Designing an antibody against a DUF982 protein

How can an antibody grip greasy helices while satisfying the polar backbone of a loop beside them? That was the problem at this site on a DUF982 domain-containing protein from the Rhizobium/Agrobacterium group. Nonpolar side chains need close-fitting partners, whereas backbone groups shielded from water need hydrogen bonds. All structures and binding effects described here were computed, and only experiments could confirm them.

Target sequence: MELWDVPIIVAGNEGGVAYTIGDSRAAIDFLLMRWPCALNHSYQTAIYVCGRSIADRNENAAAQEAFIAALSDADIAFDFMPASSQVGQAKA

Starting antibody Fv: VH: QVQLVQSGAEVKKPGSSVKVSCKASGYTSKTDGDHWVRQAPGQGLEWIGVILPPFGITAYNQKFKGRATITADKSTSTAYMELSSLRSEDTAVYYCARHVFPEDDEDEDTVVWGQGTLVTVSS VL: QIQLTQSPSSLSASVGDRVTITCSASSSVKVIYWYQQKPGKAPKAWIYKSSILYSGVPSRFSGSGSGTDYTLTISSLQPEDFATYYCQQGGTGGGTFGGGTKVEIK

Structure prediction before any mutation:
């Protein structure tokens, strides 16, 4: 499984632990186990595209875009990981 | 509307394995996968894991990783959950479940549950 | 991992009573789902997105709350309402479930 070029950091609720999402596997795990919001259509798209990208690494950009769209539609704060912090990211 | 029908009750000895099936029928649109949840007698609900269509990707509750195996057969619309190295604490009703999204965005989504499969682990 | 604590774990009430069940999250969540489960049956989806009743759910049921504290209320308890009620974060099968509240009719 190939890492995303730039991981993202998803904020935890009310000072909770932030989650580093560095590949489509981590994104799917977050969507399935840590999603704090209602399931909307962008959530469904994120599950599908991230799942597809596990089988096809050419889909990693699309997977990250779909995951970010789900976060944005749910008003979940995130940021791209700074280059100085991008060393051996743990899976979320 | 999708319906989930599970295999019948099982009685197993400690150390053995069980494989529960969950057959989907009826019209289905988008779903977040075939989830498995168990409920020990008098206890709450505990998520085991999921298999995601269309690529057969699985995710597991860490408690069950290494013992639970979830698979699917697309030709029969059937998912399976196998739990190995059974112990008496694994006695529970095992459910499959789906979050089903309707074709029209304006209709309500729903969670569909199978009827449950009682697995009893005893000496 | 977010923990959901339901209280009370059980209660007894008479037909016609107002019943309130609480679901408290260990950290803020945006929505809670509720399920009704009768003995020997699978859970049924009951309330989604914290406050919206599924089709066919009687109007005596309501849901409310935000942040960490959510409630399910039955305004006038009926005999068919005895069941165990579960809250769930997020509405997926993979979401965290509360421990359940058993409602018994006196």
């Amino acid at each position: 499984m190939e890492l995303w070029d730039v991981p993202i950091i998803v904020a935890g609720n009310e000072g909770g632990v932030a989650y580093t999402i560095g590949d489509s596997r981590a994104a799917i795990d977050f969507l399935l186990m840590r999603w704090p919001c209602a399931l909307n259509h962008s959530y469904q798209t994120a599950i599908y595209v991230c799942g597809r990208s596990i089988a096809d690494r050419n889909e990693n950009a699309a997977a990250q875009e779909a995951f970010i769209a789900a976060l944005s539609d749910a008003d979940i704060a995130f940021d791209f990981m700074p280059a100085s912090s991008q060393v051996g990211q743990a899976k979320a | 509307q999708v319906q989930l029908v599970q295999s019948g009750a099982e009685v197993k000895k400690p150390g053995s394995s069980v494989k529960v099936s969950c057959k989907a029928s009826g019209y289905t649109s988008k779903t977040d996968g075939d989830h498995w949840v168990r409920q020990a007698p008098g206890q709450g609900l505990e998520w085991i894991g999921v298999i995601l269509p269309p690529f057969g990707i699985t995710a597991y509750n860490q408690k069950f990783k290494g013992r639970a195996t979830i698979t699917a057969d697309k030709s029969t619309s059937t998912a399976y959950m196998e739990l190995s190295s059974l112990r008496s604490e694994d006695t529970a009703v095992y459910y499959c479940a789906r979050h089903v999204f309707p074709e029209d965005d304006e209709d309500e989504d729903t969670v569909v549950w199978g009827q449950g499969t009682l697995v009893t682990v005893s000496s | 991992q977010i923990q959901l604590t339901q209280s009370p774990s059980s209660l007894s009430a008479s037909v016609g009573d107002r019943v309130t069940i609480t679901c408290s999250a260990s950290s803020s969540v945006k929505v809670i789902y509720w399920y009704q489960q009768k003995p020997g049956k699978a859970p049924k989806a009951w309330i989604y997105k914290s406050s919206i009743l599924y089709s066919g759910v009687p109007s005596r049921f309501s849901g409310s709350g935000s942040g960490t504290d959510y409630t399910l209320t039955i305004s006038s308890l009926q005999p068919e309402d005895f069941a165990t009620y579960y809250c769930q974060q997020g509405g997926t099968g993979g979401g965290t479930f509360g421990g359940g509240t058993k409602v018994e009719i006196k």

Antibody residues are labelled heavy or light and numbered sequentially along each chain; unlabelled residues belong to the target. Each candidate was built from, and compared with, the incumbent, the best design up to that point.

1. Light Lys30→Thr + light Tyr33→Leu replaced a lysine that hydrogen-bonded to the backbone of Ala74 and Asp75, and a tyrosine that grazed Ala38 and Leu39. Predicted binding hardly changed, and the starting design stayed. Light Thr30 lost those bonds but kept the backbone pairing with Pro36 and contact with Cys37, while light Leu33 had no lasting partner. Neither original side chain appeared essential.

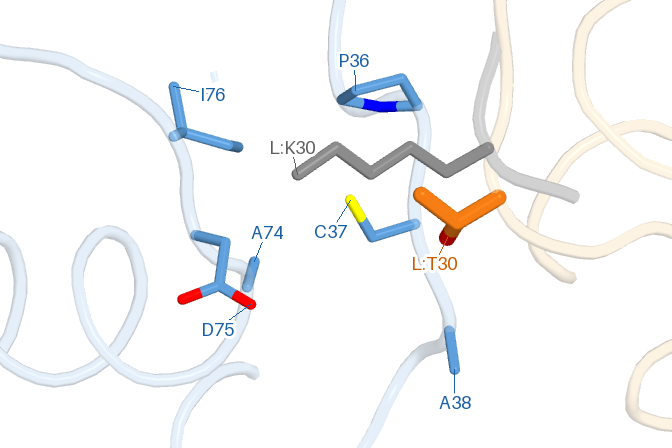
Light Lys30→Thr near Pro36, Cys37, Ala74 and Asp75, with the old side chain gray, the new one orange and target residues blue. The close-ups each come from a single predicted structure, whose polar contacts are dashed; the discussion ignores those that don't recur across predictions.

2. Heavy Phe101→Leu removed a ring resting against Leu39 and Gln44. The candidate came out level in the prediction and was set aside. Leucine reached the same residues, suggesting that this contact did not require an aromatic ring.

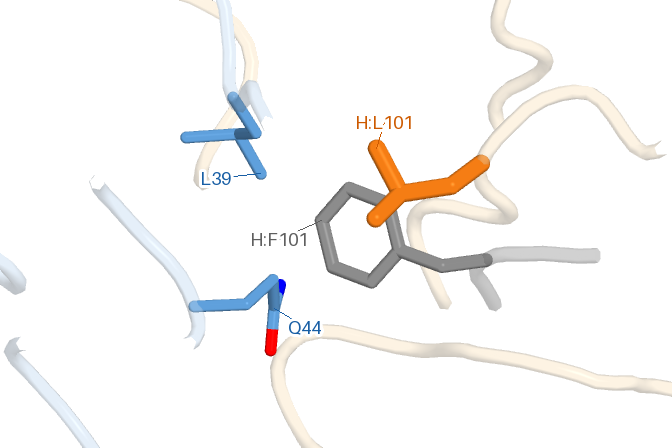
Heavy Phe101→Leu beside Leu39 and Gln44.

3. Next came heavy Val50→Phe + heavy Pro54→Met + light Ser28→Leu + light Val31→Arg. Heavy Val50 had touched Leu32, light Ser28 had met Asn13 and Glu14, and light Val31 had lain along Pro36 to Ala38; the proline had no regular partner. This candidate was predicted to bind far worse and was dropped. It could not be placed reliably on the target, so no contacts explained the loss.

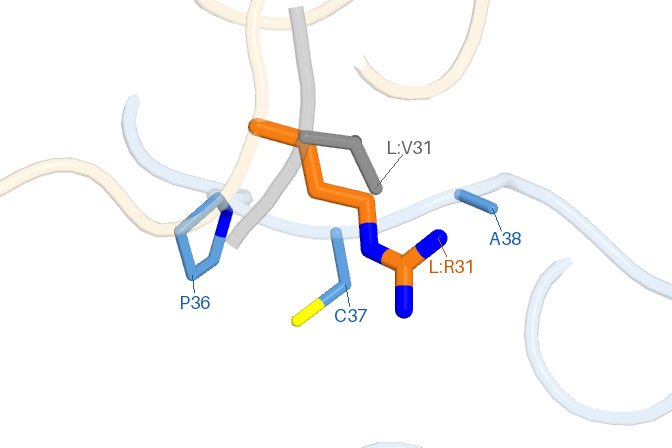
Light Val31→Arg with Pro36, Cys37 and Ala38.

4. Light Val31→Gln changed only the CDR-L1 valine that paired backbones with Pro36 and leaned on Cys37 and Ala38. It came out ahead in the prediction and became the incumbent. Glutamine traded those contacts for a hydrogen bond to the Ala38 backbone, and neighbouring light Lys30 gained contact with Ile76. A side chain able to bond to the loop's exposed backbone probably suited this spot better than a purely nonpolar one.

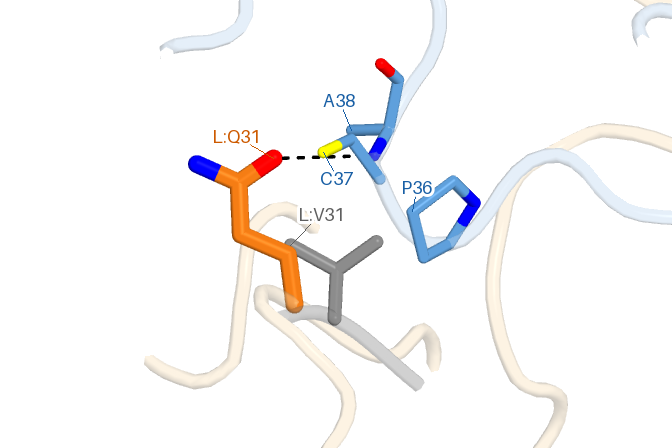
Light Val31→Gln with Pro36, Cys37 and Ala38.

5. Light Tyr33→Leu, this time alone, removed a ring that now sat against Ala38. Predicted binding was about the same, so tyrosine stayed. Leucine again made no consistent contact, implying that the ring contributed little.

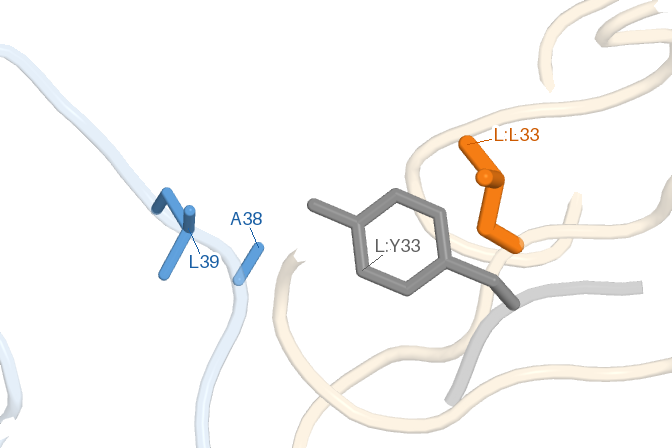
Light Tyr33→Leu near Ala38 and Leu39.

6. Heavy Gly33→Leu + heavy Pro54→Val + heavy Glu106→Asp + light Gly94→Ala altered largely idle positions; only light Gly94 had brushed the target, at Leu32 and Met33. The combination was predicted to bind better, and all four substitutions were carried forward. Heavy Leu33 settled against Leu32 and light Ala94 against Met33, while heavy Val54 skimmed Tyr48 and heavy Asp106 remained unengaged. Filling space over the nonpolar helix surface plausibly helped, though no single substitution could be credited.

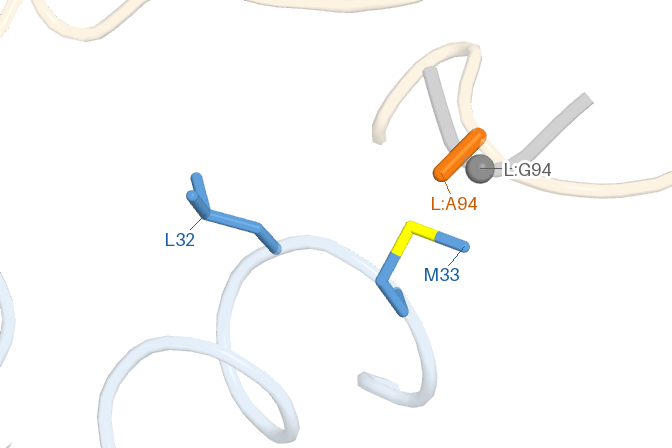
Light Gly94→Ala beside Leu32 and Met33.

7. Heavy Pro102→Ser exchanged a CDR-H3 proline that only just reached Gln44. The prediction showed no real difference, and the incumbent held. Serine made glancing contact with His41 and Gln44, consistent with a peripheral position.

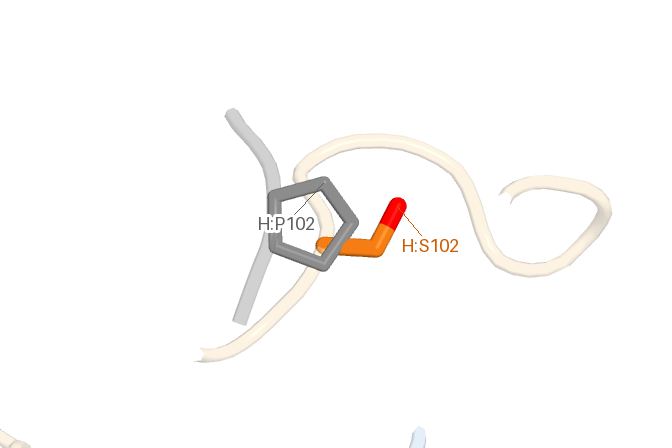
Heavy Pro102→Ser, with no target residue close enough to be drawn.

8. Heavy Asp105→Thr took away a negative charge lying against His41. Predicted to bind about equally well, the candidate was not adopted. Threonine kept the contact, so the charge seemed dispensable.

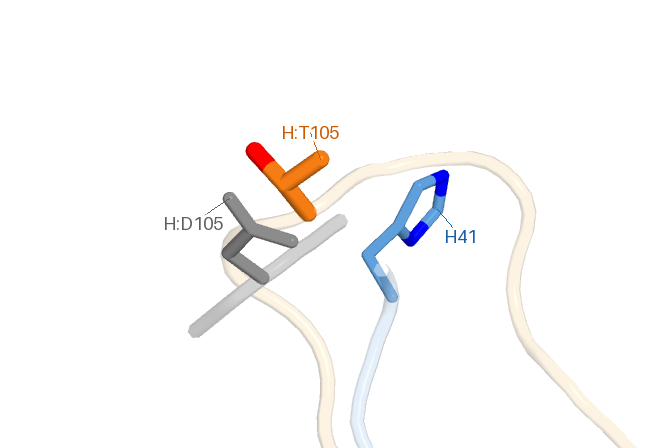
Heavy Asp105→Thr beside His41.

9. Heavy Glu108→Asp + heavy Asp109→Ala changed adjacent CDR-H3 acids, the first without a stable partner and the second grazing Leu39. The pair came out ahead in the prediction and entered the incumbent. Heavy Asp108 now lay against Ala38 and Asn40, and heavy Ala109 paired backbones with Leu39. Elsewhere, hydrogen bonds formed from light Gly91 to Cys37, light Thr92 to Leu31, and heavy Ser29 to Gln44. Shortening one acid and removing another beside nonpolar Leu39 may have let the antibody seat more closely, but the two effects were not separated.

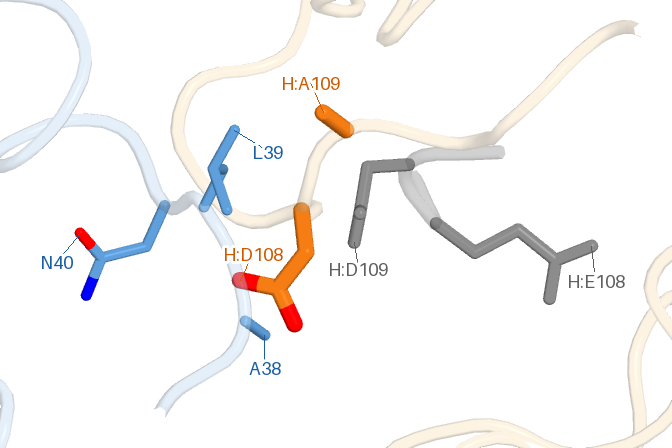
Heavy Glu108→Asp + heavy Asp109→Ala near Ala38, Leu39 and Asn40, with the old binder overlaid on the new pose.

10. Heavy Leu33→Val + heavy Phe55→Gln + light Gly90→Ala + light Gly91→Pro spanned the site. The leucine had touched Leu32 and Tyr43, and the phenylalanine Tyr48, Gly51 and Arg52; light Gly90 had skirted Trp35 to Cys37, and light Gly91 had paired backbones with Cys37. The candidate fell far behind in the prediction and was discarded. Light Ala90 met Pro36 and light Pro91 met Leu39, but the Cys37 bond vanished. Heavy Val33 scarcely reached Leu32, and heavy Gln55 lost Tyr48 while bonding to the Arg52 backbone. Thinner helix coverage and disrupted loop pairing could both have contributed.

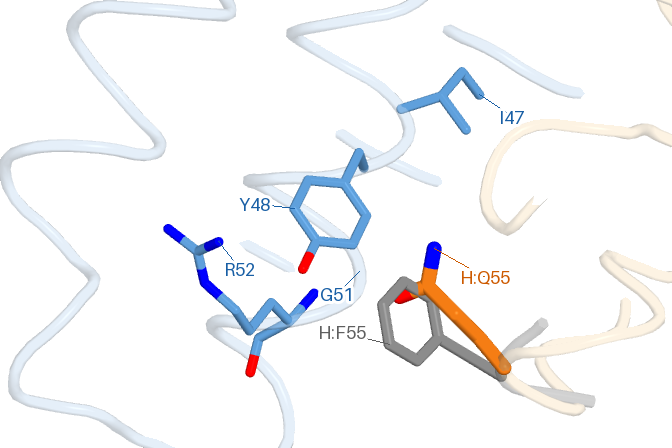
Heavy Phe55→Gln near Tyr48, Gly51 and Arg52.

11. In heavy His99→Asn + heavy Asp105→Ser + light Gln31→Glu + light Ile52→Asn, the histidine had touched Leu39, the aspartate His41, and the glutamine Cys37 and Ala38; the isoleucine had no fixed contact. Predicted binding was essentially unchanged, and none was kept. Heavy Asn99 still met Leu39, and light Glu31 preserved the Ala38 backbone bond, while heavy Ser105 and light Asn52 were unengaged. The retained loop contacts may have sufficed, with heavy Asp106 taking over at His41.

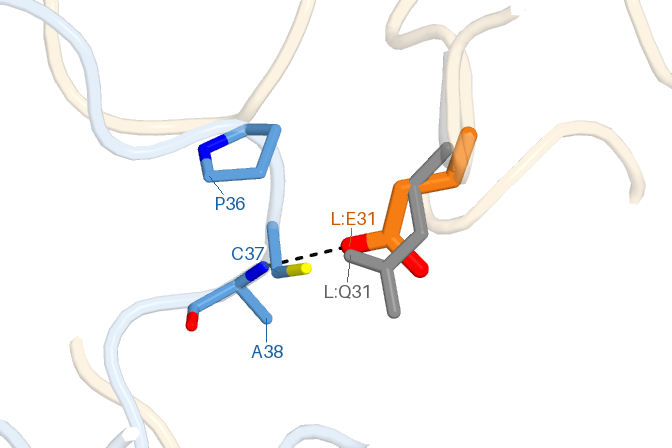
Light Gln31→Glu with Pro36, Cys37 and Ala38.

12. Heavy Leu52→Phe + heavy Ile57→Leu reshaped CDR-H2, where the leucine had touched Ile47 and the isoleucine Ile28 and Gly51. The prediction was roughly a tie, leaving the incumbent in place. Heavy Phe52 reached both Ile47 and Tyr48, whereas heavy Leu57 kept only Ile28. This patch apparently accepted different nonpolar shapes.

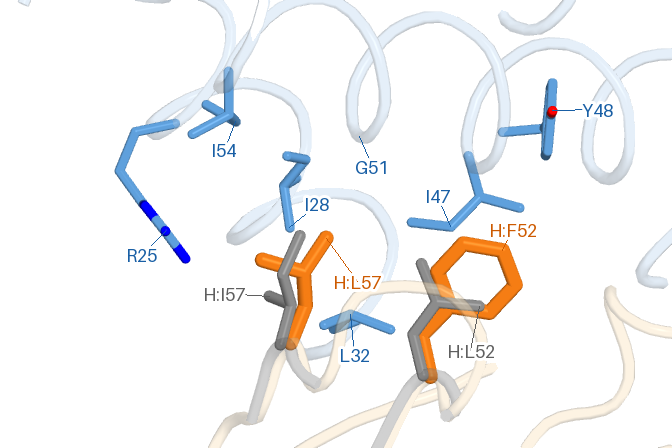
Heavy Leu52→Phe + heavy Ile57→Leu among Ile28, Ile47, Tyr48 and Gly51.

13. Heavy Val50→Leu + light Gln31→Val + light Gly91→Ile + light Gly93→Gln replaced a valine on Leu32 and light residues bonded to the backbones of Ala38, Cys37 and Leu32, respectively. Predicted to bind worse, it was rejected. Heavy Leu50 retained Leu32, light Val31 touched Cys37, light Ile91 reached Leu39, and light Gln93 bonded to the Arg34 and Trp35 backbone. The original hydrogen bonds at those light positions disappeared, however, which probably outweighed the additions.

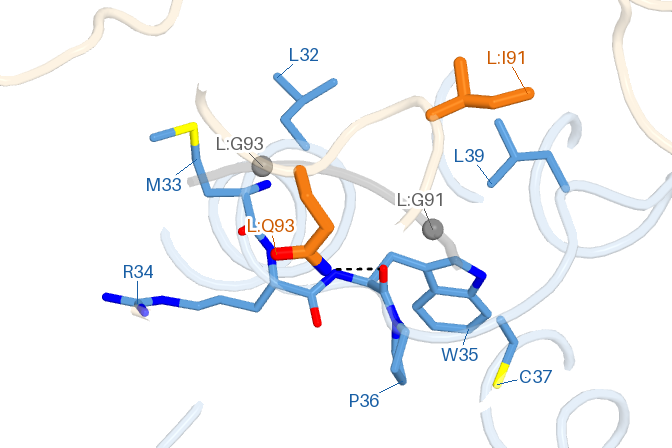
Light Gly91→Ile + light Gly93→Gln along Leu32 to Cys37 and Leu39.

14. Heavy Leu52→Arg + heavy Phe55→Leu changed the residues covering Ile47, Tyr48, Gly51 and Arg52. This pair was predicted to bind far worse and went no further. No dependable model of the complex emerged, so contacts offered no explanation. Burying a charge against Ile47 was a plausible cause, although the arginine was not tested alone.

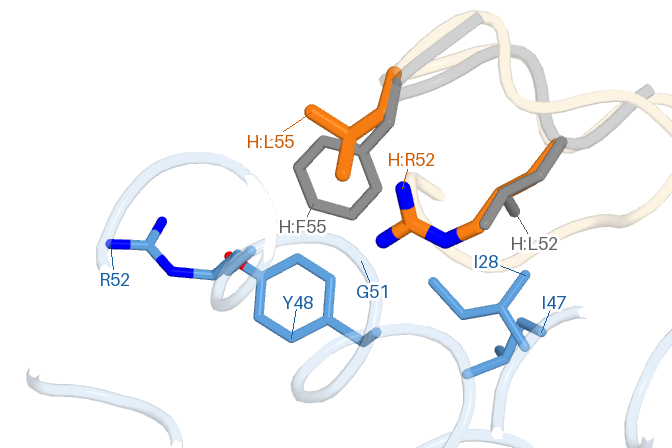
Heavy Leu52→Arg + heavy Phe55→Leu near Ile47, Tyr48, Gly51 and Arg52.

15. Light Gln31→Trp + light Tyr33→Ile replaced the glutamine bonded to Ala38 and the tyrosine just within reach of it. The candidate finished about even in the prediction and was passed over. Light Trp31 covered Cys37 and Ala38 and bonded to the Pro36 backbone; light Ile33 found no partner. Like glutamine, tryptophan could hydrogen-bond to the loop, perhaps explaining why its bulk was tolerated.

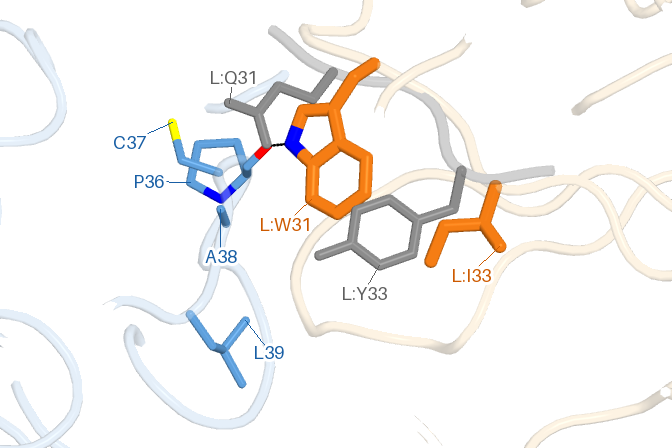
Light Gln31→Trp + light Tyr33→Ile along Pro36 to Leu39.

16. Heavy Ala59→Leu + light Ser28→Gly + light Tyr33→Arg + light Gly91→Asn followed. The alanine had rested on Leu32 and Met33, the serine and tyrosine had brushed Asn13 and Ala38, and the glycine had paired with Cys37. The set came out behind in the prediction and was dropped. Heavy Leu59 kept its partners, light Gly28 bonded to Asn13, and light Arg33 grazed Leu39. Light Asn91 bonded to Leu31 and Tyr43 but lost Cys37. That loss may have hurt, as may repulsion from heavy Asp106 approaching Asp73.

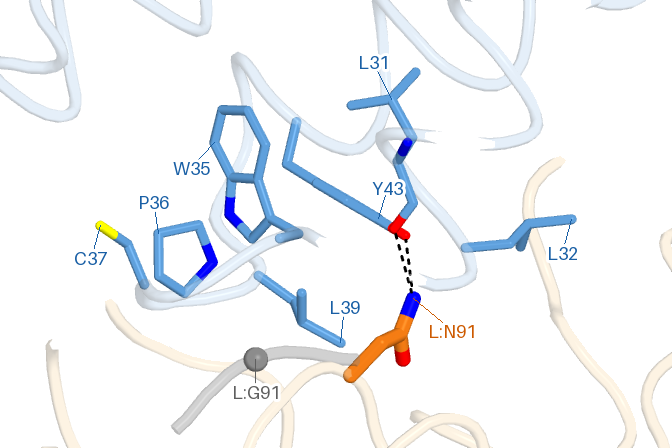
Light Gly91→Asn among Leu31, Leu32, Cys37, Leu39 and Tyr43.

17. Light Tyr33→Phe + light Gln89→Leu removed polar groups from residues in faint contact, the first with Ala38 and the second with Asn13 and Pro36. Predicted binding barely moved, and the incumbent remained. Light Phe33 pressed against Cys37 and Ala38, while light Leu89 disengaged. Added nonpolar contact, including at Met33, possibly offset the bonds that light Thr92 lost to Leu31 and Trp35.

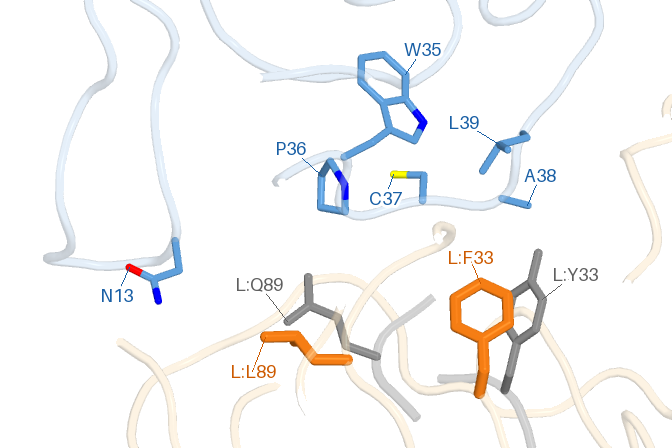
Light Tyr33→Phe + light Gln89→Leu near Asn13 and Trp35 to Leu39.

18. Heavy Ser29→Phe + heavy Phe55→Leu + light Tyr33→Arg + light Thr92→Gly involved both chains. The serine had bonded to Gln44, the phenylalanine had covered Tyr48, Gly51 and Arg52, and the tyrosine had skimmed Ala38. The threonine had nestled by Leu39, bonding to the backbone of Leu31, Leu32 and Trp35. The candidate was predicted to bind worse and was not kept. Heavy Leu55 preserved its contacts and light Arg33 brushed Leu39, but heavy Phe29 lost Gln44 and light Gly92 only grazed the target. Losing the threonine's network was a likely contributor, though it was not isolated.

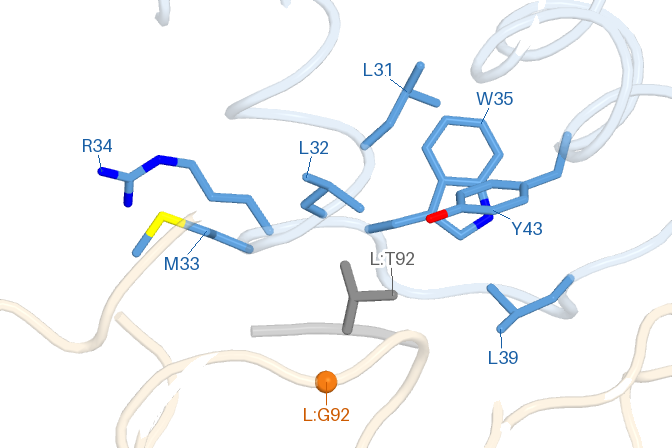
Light Thr92→Gly among Leu31, Leu32, Trp35 and Leu39.

The best design overall was candidate 9, which was predicted to bind far better than the start and had a confidently modelled interface. It carried heavy Gly33→Leu + heavy Pro54→Val + heavy Glu106→Asp + heavy Glu108→Asp + heavy Asp109→Ala + light Val31→Gln + light Gly94→Ala.

Final antibody Fv: VH: QVQLVQSGAEVKKPGSSVKVSCKASGYTSKTDLDHWVRQAPGQGLEWIGVILPVFGITAYNQKFKGRATITADKSTSTAYMELSSLRSEDTAVYYCARHVFPEDDDDDATVVWGQGTLVTVSS VL: QIQLTQSPSSLSASVGDRVTITCSASSSVKQIYWYQQKPGKAPKAWIYKSSILYSGVPSRFSGSGSGTDYTLTISSLQPEDFATYYCQQGGTGAGTFGGGTKVEIK

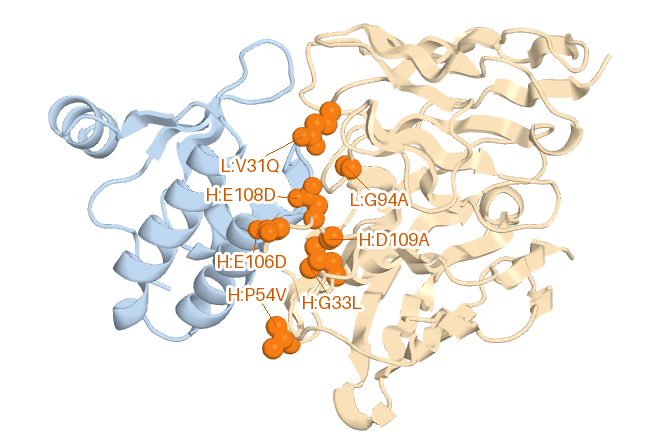
The final complex, with the target pale blue, the antibody pale orange and side chains that differ from the start as orange spheres.

On the helices, the predictions favored nonpolar cover: heavy Leu33, heavy Val50 and heavy Ala59 around Leu32, and heavy Leu52, heavy Phe55 and heavy Ile57 across Ile28, Ile47, Tyr48 and Gly51. Along the loop from Trp35 to Leu39, they favored hydrogen bonds to the backbone. These came from a bonding side chain such as glutamine at light 31, threonine at light 92, and the backbones of small residues, light Gly91 and heavy Ala109. Heavy positions 101, 102 and 105 each tolerated the single substitution tried.

The predictions argued against enlarging light Gly91, stripping light Thr92, or putting charged or polar groups at heavy 52 and 55, although each warning came from combined substitutions. The favored antibody covered the helices while keeping its backbone pairing with the loop intact.